# A nanobody against a Crossiella crystallin-domain protein

The target is a Streptomyces killer toxin-like beta/gamma crystallin domain-containing protein from Crossiella, possibly just one domain of it. The site is mostly strands, with a couple of loop residues.

Target sequence: MSTRVLTVLAMSAVSLGTVSVAPAFAINEIGALECNNPVWVDKYFIIGIRNNDGGFKRCFANAGERSLDQPGVTNFSSGNNKGWFEYEPGDGSRYRHSFGKNQSKYQRYGAVVKIHIDR

Starting nanobody: QVQLVESGGGLVQVGGSLRLSCVVSGSISDIYIIGWYRQAPGKRREMVADIDIFEDPRYAGSVKGRFTISRDNAKKTSYLQMNNVKPEDTGVYYCRLWNFDDYWGQGTQVTVSS

Predicted structure:
Amino acid sequence: MSTRVLTVLAMSAVSLGTVSVAPAFAINEIGALECNNPVWVDKYFIIGIRNNDGGFKRCFANAGERSLDQPGVTNFSSGNNKGWFEYEPGDGSRYRHSFGKNQSKYQRYGAVVKIHIDR
Amino acid sequence: QVQLVESGGGLVQVGGSLRLSCVVSGSISDIYIIGWYRQAPGKRREMVADIDIFEDPRYAGSVKGRFTISRDNAKKTSYLQMNNVKPEDTGVYYCRLWNFDDYWGQGTQVTVSS
């Protein structure tokens, strides 16, 4: 009697659980060259960050949701987007800021930890 | 068009004081982060001080306690008060505005002499 345990090998191909490749549902972060392009900047959701060498920005596009850990956020600009972001200013709590199109604000947000852009 | 114009540079004796000014002009609604960088001959440009829209100042270790940065939003101007200057403070001082775009002034020379 020969018992082949073949079951284990047949299941390893399934471990390629393709995270649903639905990039249309995920927020895209825009690369630095395009993020700094003045022709397109009005269409992005933008956070402004103060760092050890002045400031920089991160730009995001498309509907969806994205977790991140960006400390030092002191500004946002919504461009042509509606949605919300969550931030932790350092008091041990997490807050949500909702935004409509063409809004911006300077505030000590601290760490921005999640962004949601509406369809 | 955004322009940054520095003034107030010149010759100053060791231990003396000098005040630099940077006036921002042009189509700009807010002064987000404005600051001062300096470059000595043969050296990299280095941060000296900056101040954000909340008026929170920041200093390089080499100038802390001797230099004070401030801003006047009504005049769209940043000031760098340089006290107890040292020979190593010699260089060209550049105003920098970070307003989601990066703007630099032409620079003003500061020379510390004994």
């Amino acid at each position: 009697m020969s018992t082949r345990v073949l079951t284990v090998l047949a299941m390893s191909a399934v471990s390629l659980g393709t995270v649903s490749v639905a990039p249309a549902f995920a927020i895209n972060e825009i690369g630095a060259l395009e993020c700094n392009n003045p022709v397109w900047v009005d269409k992005y959701f933008i956070i402004g960050i103060r760092n050890n060498d002045g400031g920089f920005k991160r730009c995001f596009a498309n509907a969806g949701e994205r977790s991140l850990d960006q400390p030092g956020v002191t500004n946002f600009s919504s461009g042509n987007n509606k949605g919300w972001f969550e931030y932790e200013p350092g008091d041990g709590s997490r807050y949500r800021h909702s935004f409509g199109k063409n809004q911006s604000k300077y505030q000590r947000y601290g760490a921005v930890v999640k962004i949601h852009i509406d369809r | 068009q955004v322009q940054l114009v520095e003034s107030g540079g010149g010759l100053v004796q060791v231990g003396g004081s000098l005040r630099l000014s940077c006036v921002v002009s042009g189509s700009i609604s807010d002064i987000y982060i404005i600051g001062w960088y300096r470059q000595a001959p043969g050296k990299r440009r280095e941060m000296v001080a900056d101040i954000d829209i909340f008026e929170d100042p920041r200093y390089a270790g080499s100038v802390k306690g001797r230099f004070t940065i401030s801003r006047d939003n009504a005049k769209k101007t940043s000031y760098l008060q340089m006290n107890n200057v040292k020979p190593e403070d010699t260089g060209v001082y550049y105003c920098r505005l970070w307003n989601f775009d990066d703007y630099w002034g032409q620079g003003t020379q500061v020379t510390v002499s004994s």

The site spans target residues Ile46 to Lys57, Thr74 to Ser77 and Tyr106 to Arg108. Numbering is sequential along each chain, with no antibody scheme. All structures and binding outcomes here are computed, not measured. Each variant changes the binder and is compared with its parent, the best design so far.

## 1. Asp56→Gly

In CDR2, Asp56 makes a backbone hydrogen bond with target Arg50 and a salt bridge with target Arg108. Carrying Asp56→Gly, the binder is probably far weaker than the parent. No reliable pose emerges; glycine forfeits the charge and may loosen the loop.

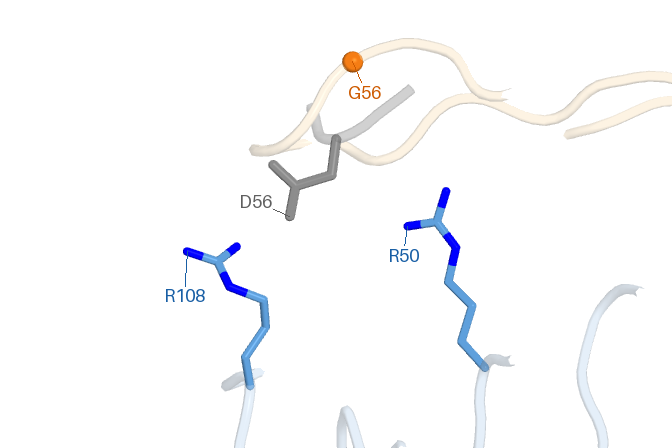
Asp56→Gly, with the old side chain gray, the new residue orange, and target Arg50 and Arg108 blue. Only one of the repeated predictions is pictured each time, with dashes for its possible hydrogen bonds; the discussion ignores those that don't recur across predictions.

## 2. Tyr32→Gly

Tyr32 in CDR1 hydrogen-bonds to target Thr74 and lies against Thr74, Asn75 and Tyr106. With Tyr32→Gly, the binder likely ranks above the parent, and this variant takes its place. Glycine only grazes Tyr106, but binder Phe100 reaches target Phe76 and binder Asp101 pairs with target Lys57. Removing the ring may let CDR3 settle closer.

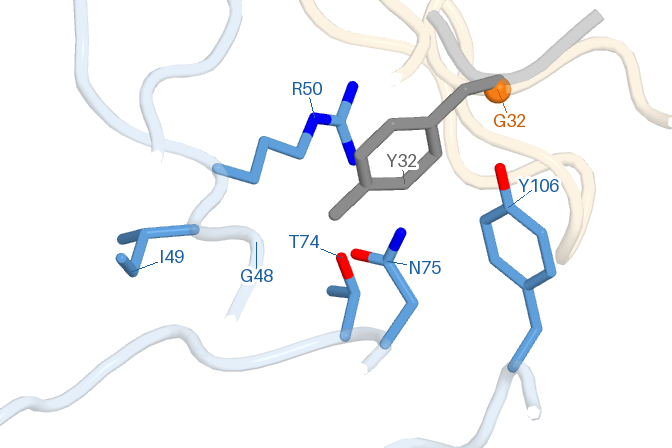
Tyr32→Gly near target Thr74, Asn75 and Tyr106.

## 3. Pro57→Arg + Arg58→Tyr

In CDR2, Pro57 brushes target Arg50. Arg58 rests against target Asn52 and the like-charged Arg50, and hydrogen-bonds to the Asn51 backbone. With both changes introduced, predicted affinity falls steeply. No dependable pose results, and either the lost proline or the added ring could be responsible.

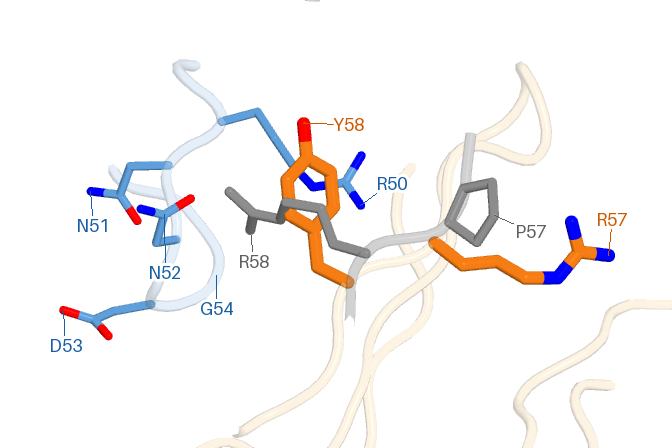
Pro57→Arg + Arg58→Tyr near target Arg50, Asn51 and Asn52.

## 4. Ile28→Val + Ile33→Leu + Arg58→Gln

In CDR1, Ile28 makes no lasting contact and Ile33 leans on target Arg50, as does CDR2's Arg58. With these changes, the modelled association seems to improve, giving a new parent. Val28 stays clear of the target, Leu33 adds target Gly54, and Gln58 keeps the hydrogen bond to target Asn51 without a positive charge beside Arg50. Better packing and less repulsion are both plausible contributors.

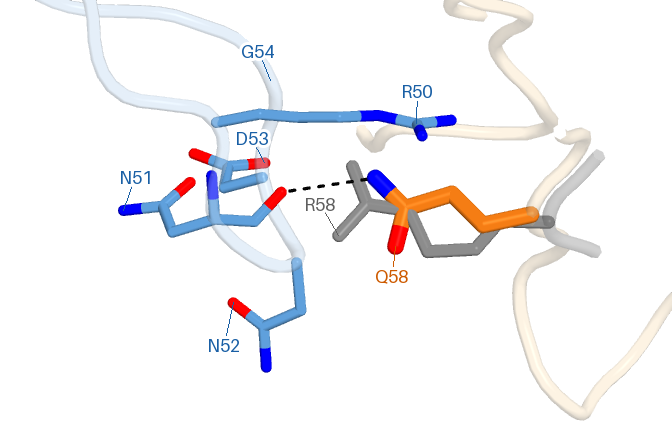
Arg58→Gln near target Arg50, Asn51 and Asn52.

## 5. Asp52→Asn + Pro57→Arg

Asp52 in CDR2 forms a salt bridge with target Arg50, which Pro57 just touches. The pair is predicted to be strongly affinity-reducing. Asn52 keeps the packing but loses the bridge, while Arg57 brings a positive charge near Arg50. Either could hurt.

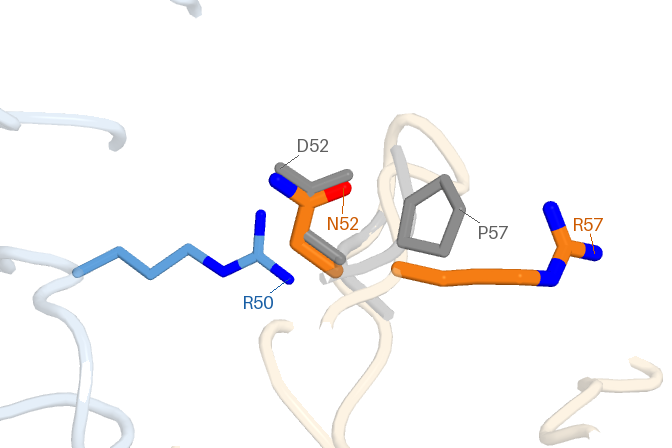
Asp52→Asn + Pro57→Arg beside target Arg50.

## 6. Asp30→Glu + Leu33→Ile + Phe54→Ile

CDR1's Asp30 grazes target Tyr106, Leu33 covers target Arg50 and Gly54, and CDR2's Phe54 lies across target Tyr106, Gln107 and Arg108. Carrying these changes, the binder is probably much weaker than the parent. Its placement becomes uncertain. The lost aromatic face is one suspect, but none of the changes is isolated.

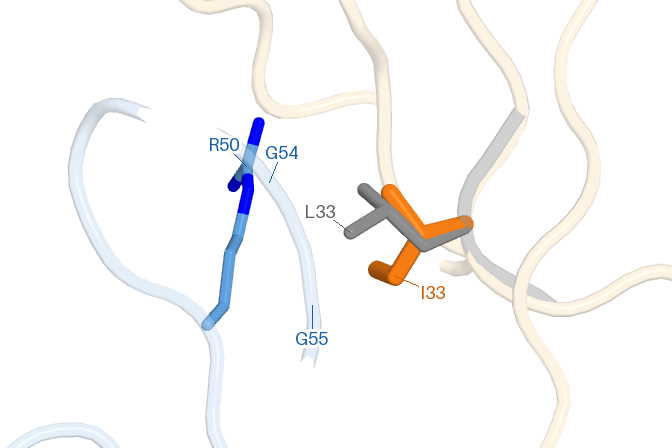
Leu33→Ile laid onto the earlier pose, with target Arg50, Gly54 and Gly55.

## 7. Leu33→Ile + Gln58→Arg

Leu33 and Gln58 both contact target Arg50; these changes restore the starting residues. The binder now likely ranks below the parent. Ile33 loses target Gly54, and Arg58 again sets like charges together. Since binder Val28 remains, the gain in variant 4 probably owes to position 33, 58 or both.

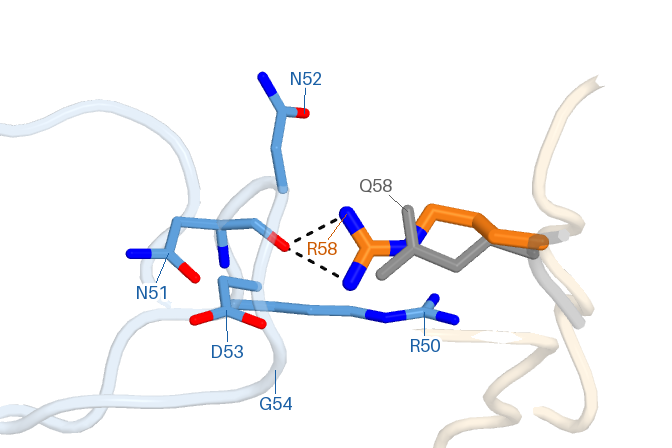
Gln58→Arg near target Arg50, Asn51 and Asn52.

## 8. Ile51→Glu

Ile51 in CDR2 makes only glancing contact with target Arg50. With Ile51→Glu introduced, computed affinity drops sharply. No convincing pose is found. This position usually faces the nanobody core, where a buried charge could unsettle CDR2.

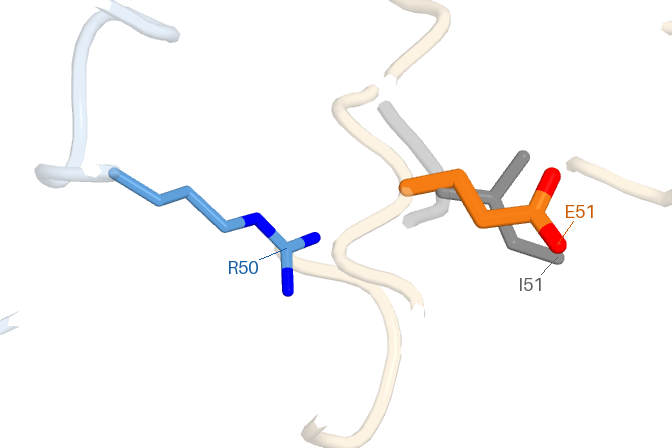
Ile51→Glu laid onto the earlier pose, with target Arg50.

## 9. Ser29→Lys

Ser29 in CDR1 has no persistent target contact. With Ser29→Lys, the predicted association seems to hold, and the parent is kept. Lysine finds no partner either, probably facing solvent.

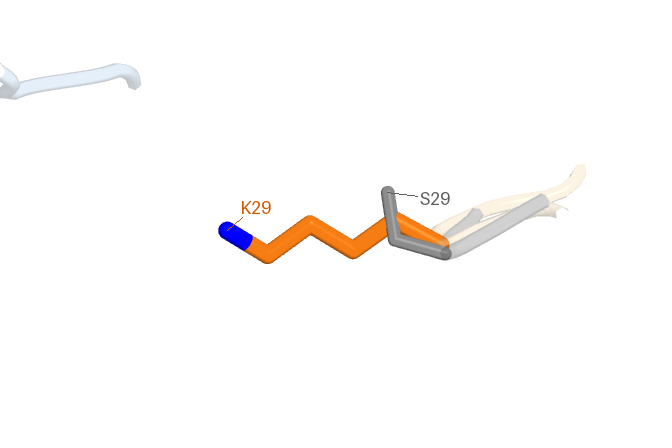
Ser29→Lys, with no target residue close enough to draw.

## 10. Ile51→Pro + Asp56→Val

Ile51 skims target Arg50, while Asp56 bonds to target Arg50 and Arg108. Together the changes are predicted to reduce affinity greatly. The pose shifts and Val56 loses both partners. This echoes variant 1, though proline may also distort the strand leading into the loop.

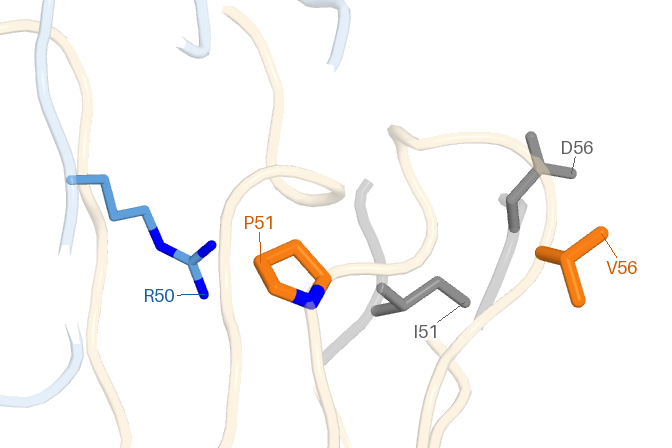
Ile51→Pro + Asp56→Val near target Arg50, with the old binder laid onto the new pose.

## 11. Ile34→Met

Ile34 in CDR1 does not steadily touch the target. Carrying Ile34→Met, the binder is probably no different in strength from the parent, which stays. Methionine also lies outside the interface, presumably an acceptable hydrophobic substitute.

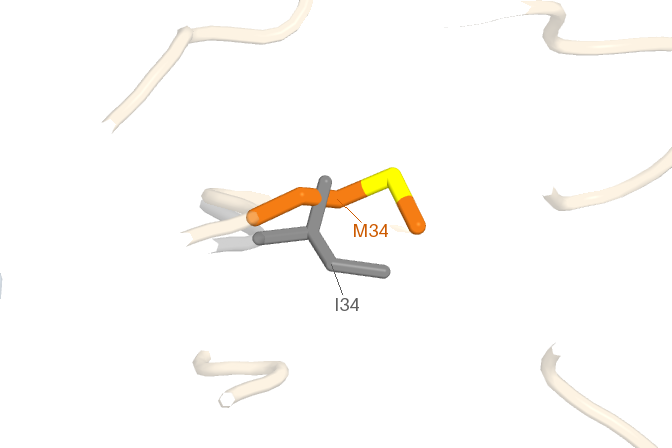
Ile34→Met, with no target residue within drawing range.

## 12. Phe54→Leu + Trp98→Leu

Phe54 spans target Tyr106 to Arg108, and CDR3's Trp98 covers target Gly48, Gly55, Phe56 and Lys57. With two leucines, the binder likely ranks far below the parent. The pose moves, with Leu54 retaining only Arg108 and Leu98 only Gly55 and Phe56. Flat rings probably cover these strands better, particularly where glycines expose the backbone.

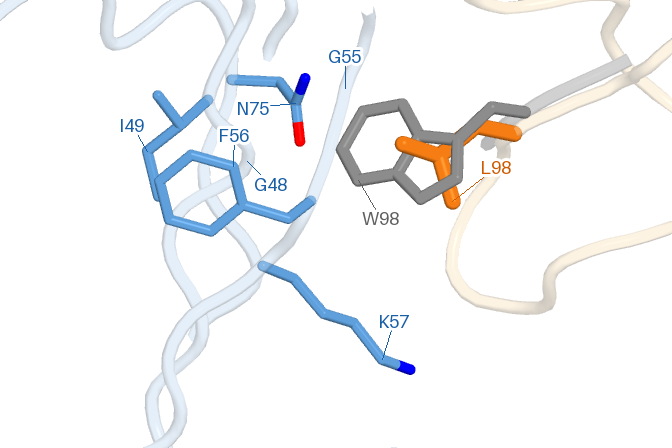
Trp98→Leu near target Gly48, Gly55, Phe56 and Lys57.

## 13. Ile31→Leu + Leu33→Ile

In CDR1, Ile31 lacks a stable contact, while Leu33 sits on target Arg50 and Gly54. With these changes introduced, predicted affinity falls heavily. Leu31 remains unengaged, Ile33 trades Gly54 for target Tyr106, and hydrogen bonds from binder Tyr37 and Asp50 disappear. Isoleucine's branching may fit position 33 less well, though that hardly explains so large a loss.

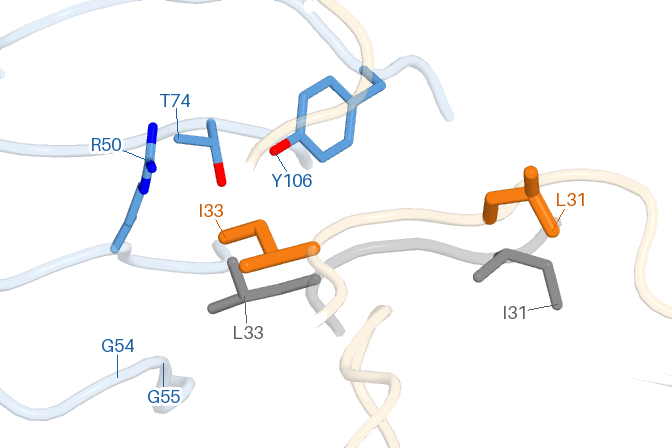
Ile31→Leu + Leu33→Ile near target Arg50, Gly54 and Tyr106.

## 14. Gln58→Glu

Gln58 rests on target Arg50 and hydrogen-bonds to the target's Asn51 backbone. With Gln58→Glu, the modelled association seems to deteriorate markedly. The binder shifts, and Glu58 ends up against target Arg108. Unlike glutamine or arginine, glutamate cannot donate a side-chain hydrogen bond, and it may repel the binder's nearby aspartates.

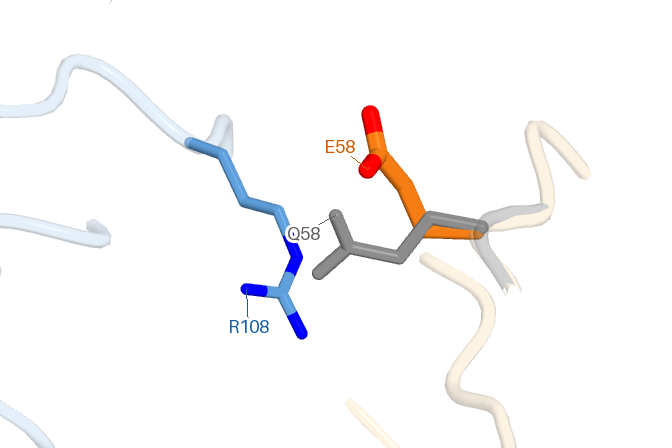
Gln58→Glu near target Arg108, with the old binder laid onto the new pose.

## 15. Ile51→Val

Ile51 sits at the fringe of target Arg50. Ile51→Val is predicted to be affinity-neutral, so the parent stands. Valine keeps the same light contact and, unlike glutamate, probably preserves the hydrophobic support beneath CDR2.

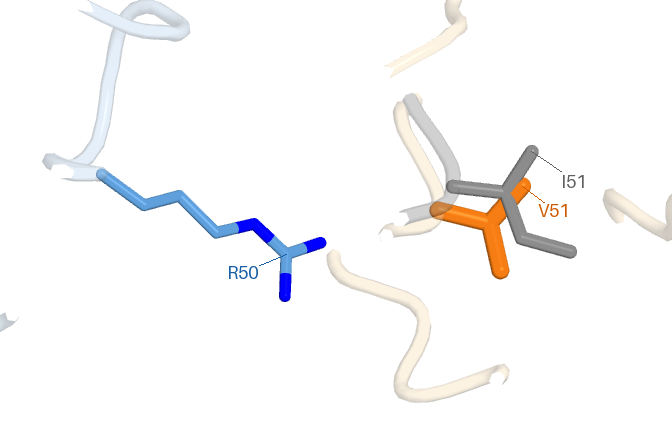
Ile51→Val beside target Arg50.

## 16. Leu33→Ser + Asp52→Gly + Asp56→Asn

All three original residues engage target Arg50, and Asp56 also pairs with target Arg108. Carrying these changes, the binder is probably far weaker than the parent. In the altered pose, Ser33 hydrogen-bonds to Arg50, but Gly52 and Asn56 lose contact. One hydrogen bond seems poor compensation for two salt bridges and leucine's packing.

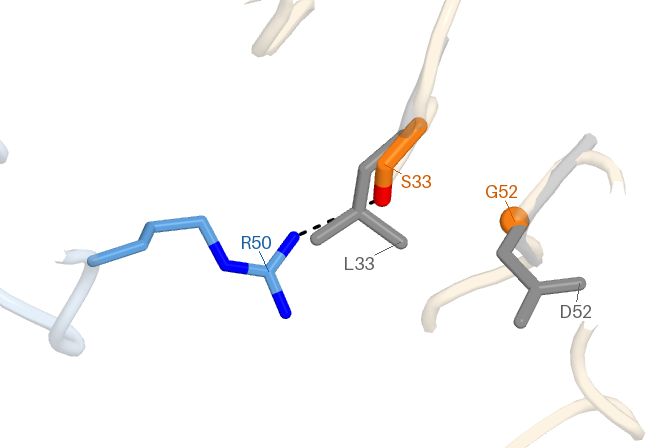
Leu33→Ser + Asp52→Gly near target Arg50, with the old binder laid onto the new pose.

## 17. Ile31→Leu + Asp101→Asn

Ile31 stays off the target, and CDR3's Asp101 by now only brushes target Lys57. With this pair, the binder likely ranks above the parent and replaces it. Neither new residue makes steady contact, while target Tyr106 swaps its hydrogen-bond partner from binder Asn99 to binder Asp30. The contacts do not clearly explain the gain.

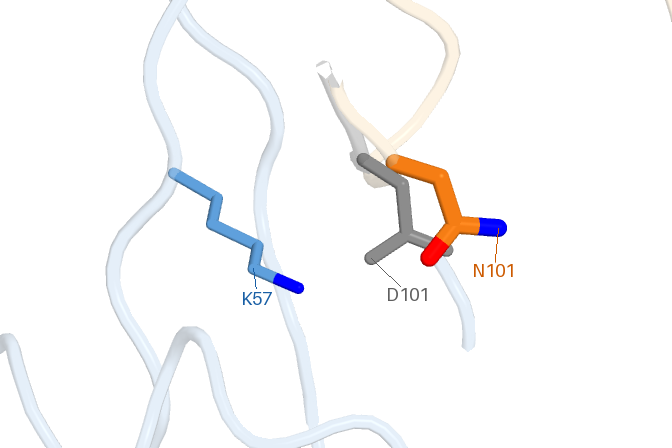
Asp101→Asn near target Lys57.

## 18. Pro57→Asp + Trp98→Asn

Pro57 grazes target Arg50, and Trp98 lies over target Gly48 and Gly55 to Lys57. With both changes introduced, computed affinity falls. Asp57 still just skims Arg50, Asn98 makes only faint contacts, and binder Phe100 slips from target Ile46 and Ile47 toward Ser104 and Tyr106. The missing indole is a likely cause, though Asp57 may contribute.

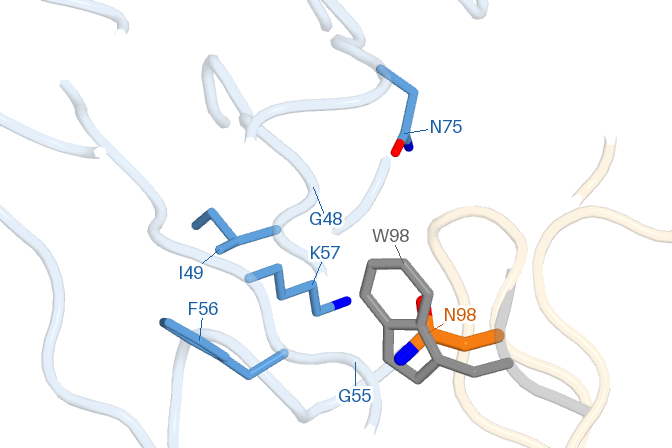
Pro57→Asp + Trp98→Asn is represented by Trp98→Asn, near target Gly48, Gly55, Phe56 and Lys57.

## The resulting design

Variant 17 is the best overall, carrying Ile28→Val + Ile31→Leu + Tyr32→Gly + Ile33→Leu + Arg58→Gln + Asp101→Asn. It is predicted to bind far better than the starting nanobody, with a confidently modelled interface.

Final sequence: QVQLVESGGGLVQVGGSLRLSCVVSGSVSDLGLIGWYRQAPGKRREMVADIDIFEDPQYAGSVKGRFTISRDNAKKTSYLQMNNVKPEDTGVYYCRLWNFNDYWGQGTQVTVSS

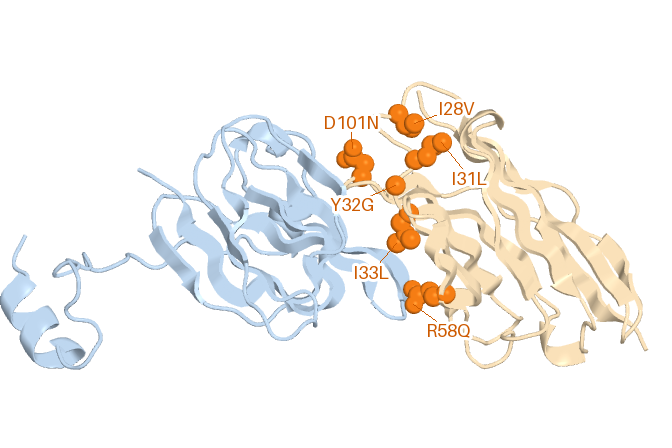
The final complex, with the target pale blue, the binder pale orange and side chains that differ from the start as orange spheres.

## What this target wants

The predictions favor acidic partners for the target's arginines: binder Asp50 and Asp52 for Arg50, and binder Asp56 for Arg108. Around them, they favor leucine at binder position 33 and a neutral glutamine at 58 that hydrogen-bonds to the target backbone.

Aromatics provide much of the modelled packing. Binder Phe54 covers target Tyr106 to Arg108, and binder Trp98 covers target Gly48 and Gly55 to Lys57. Binder Phe100, never varied, contacts target Ile46 to Gly48, Lys57 and Asn75 to Ser77. At binder position 32, glycine is preferred to tyrosine despite making fewer contacts.

Within the binder, the predictions argue against glycine at 56, glutamate at 58, and a charge at 51, where isoleucine or valine serves. Replacing Asp52, Phe54, Pro57 or Trp98 also looks risky, although each was changed only alongside other residues.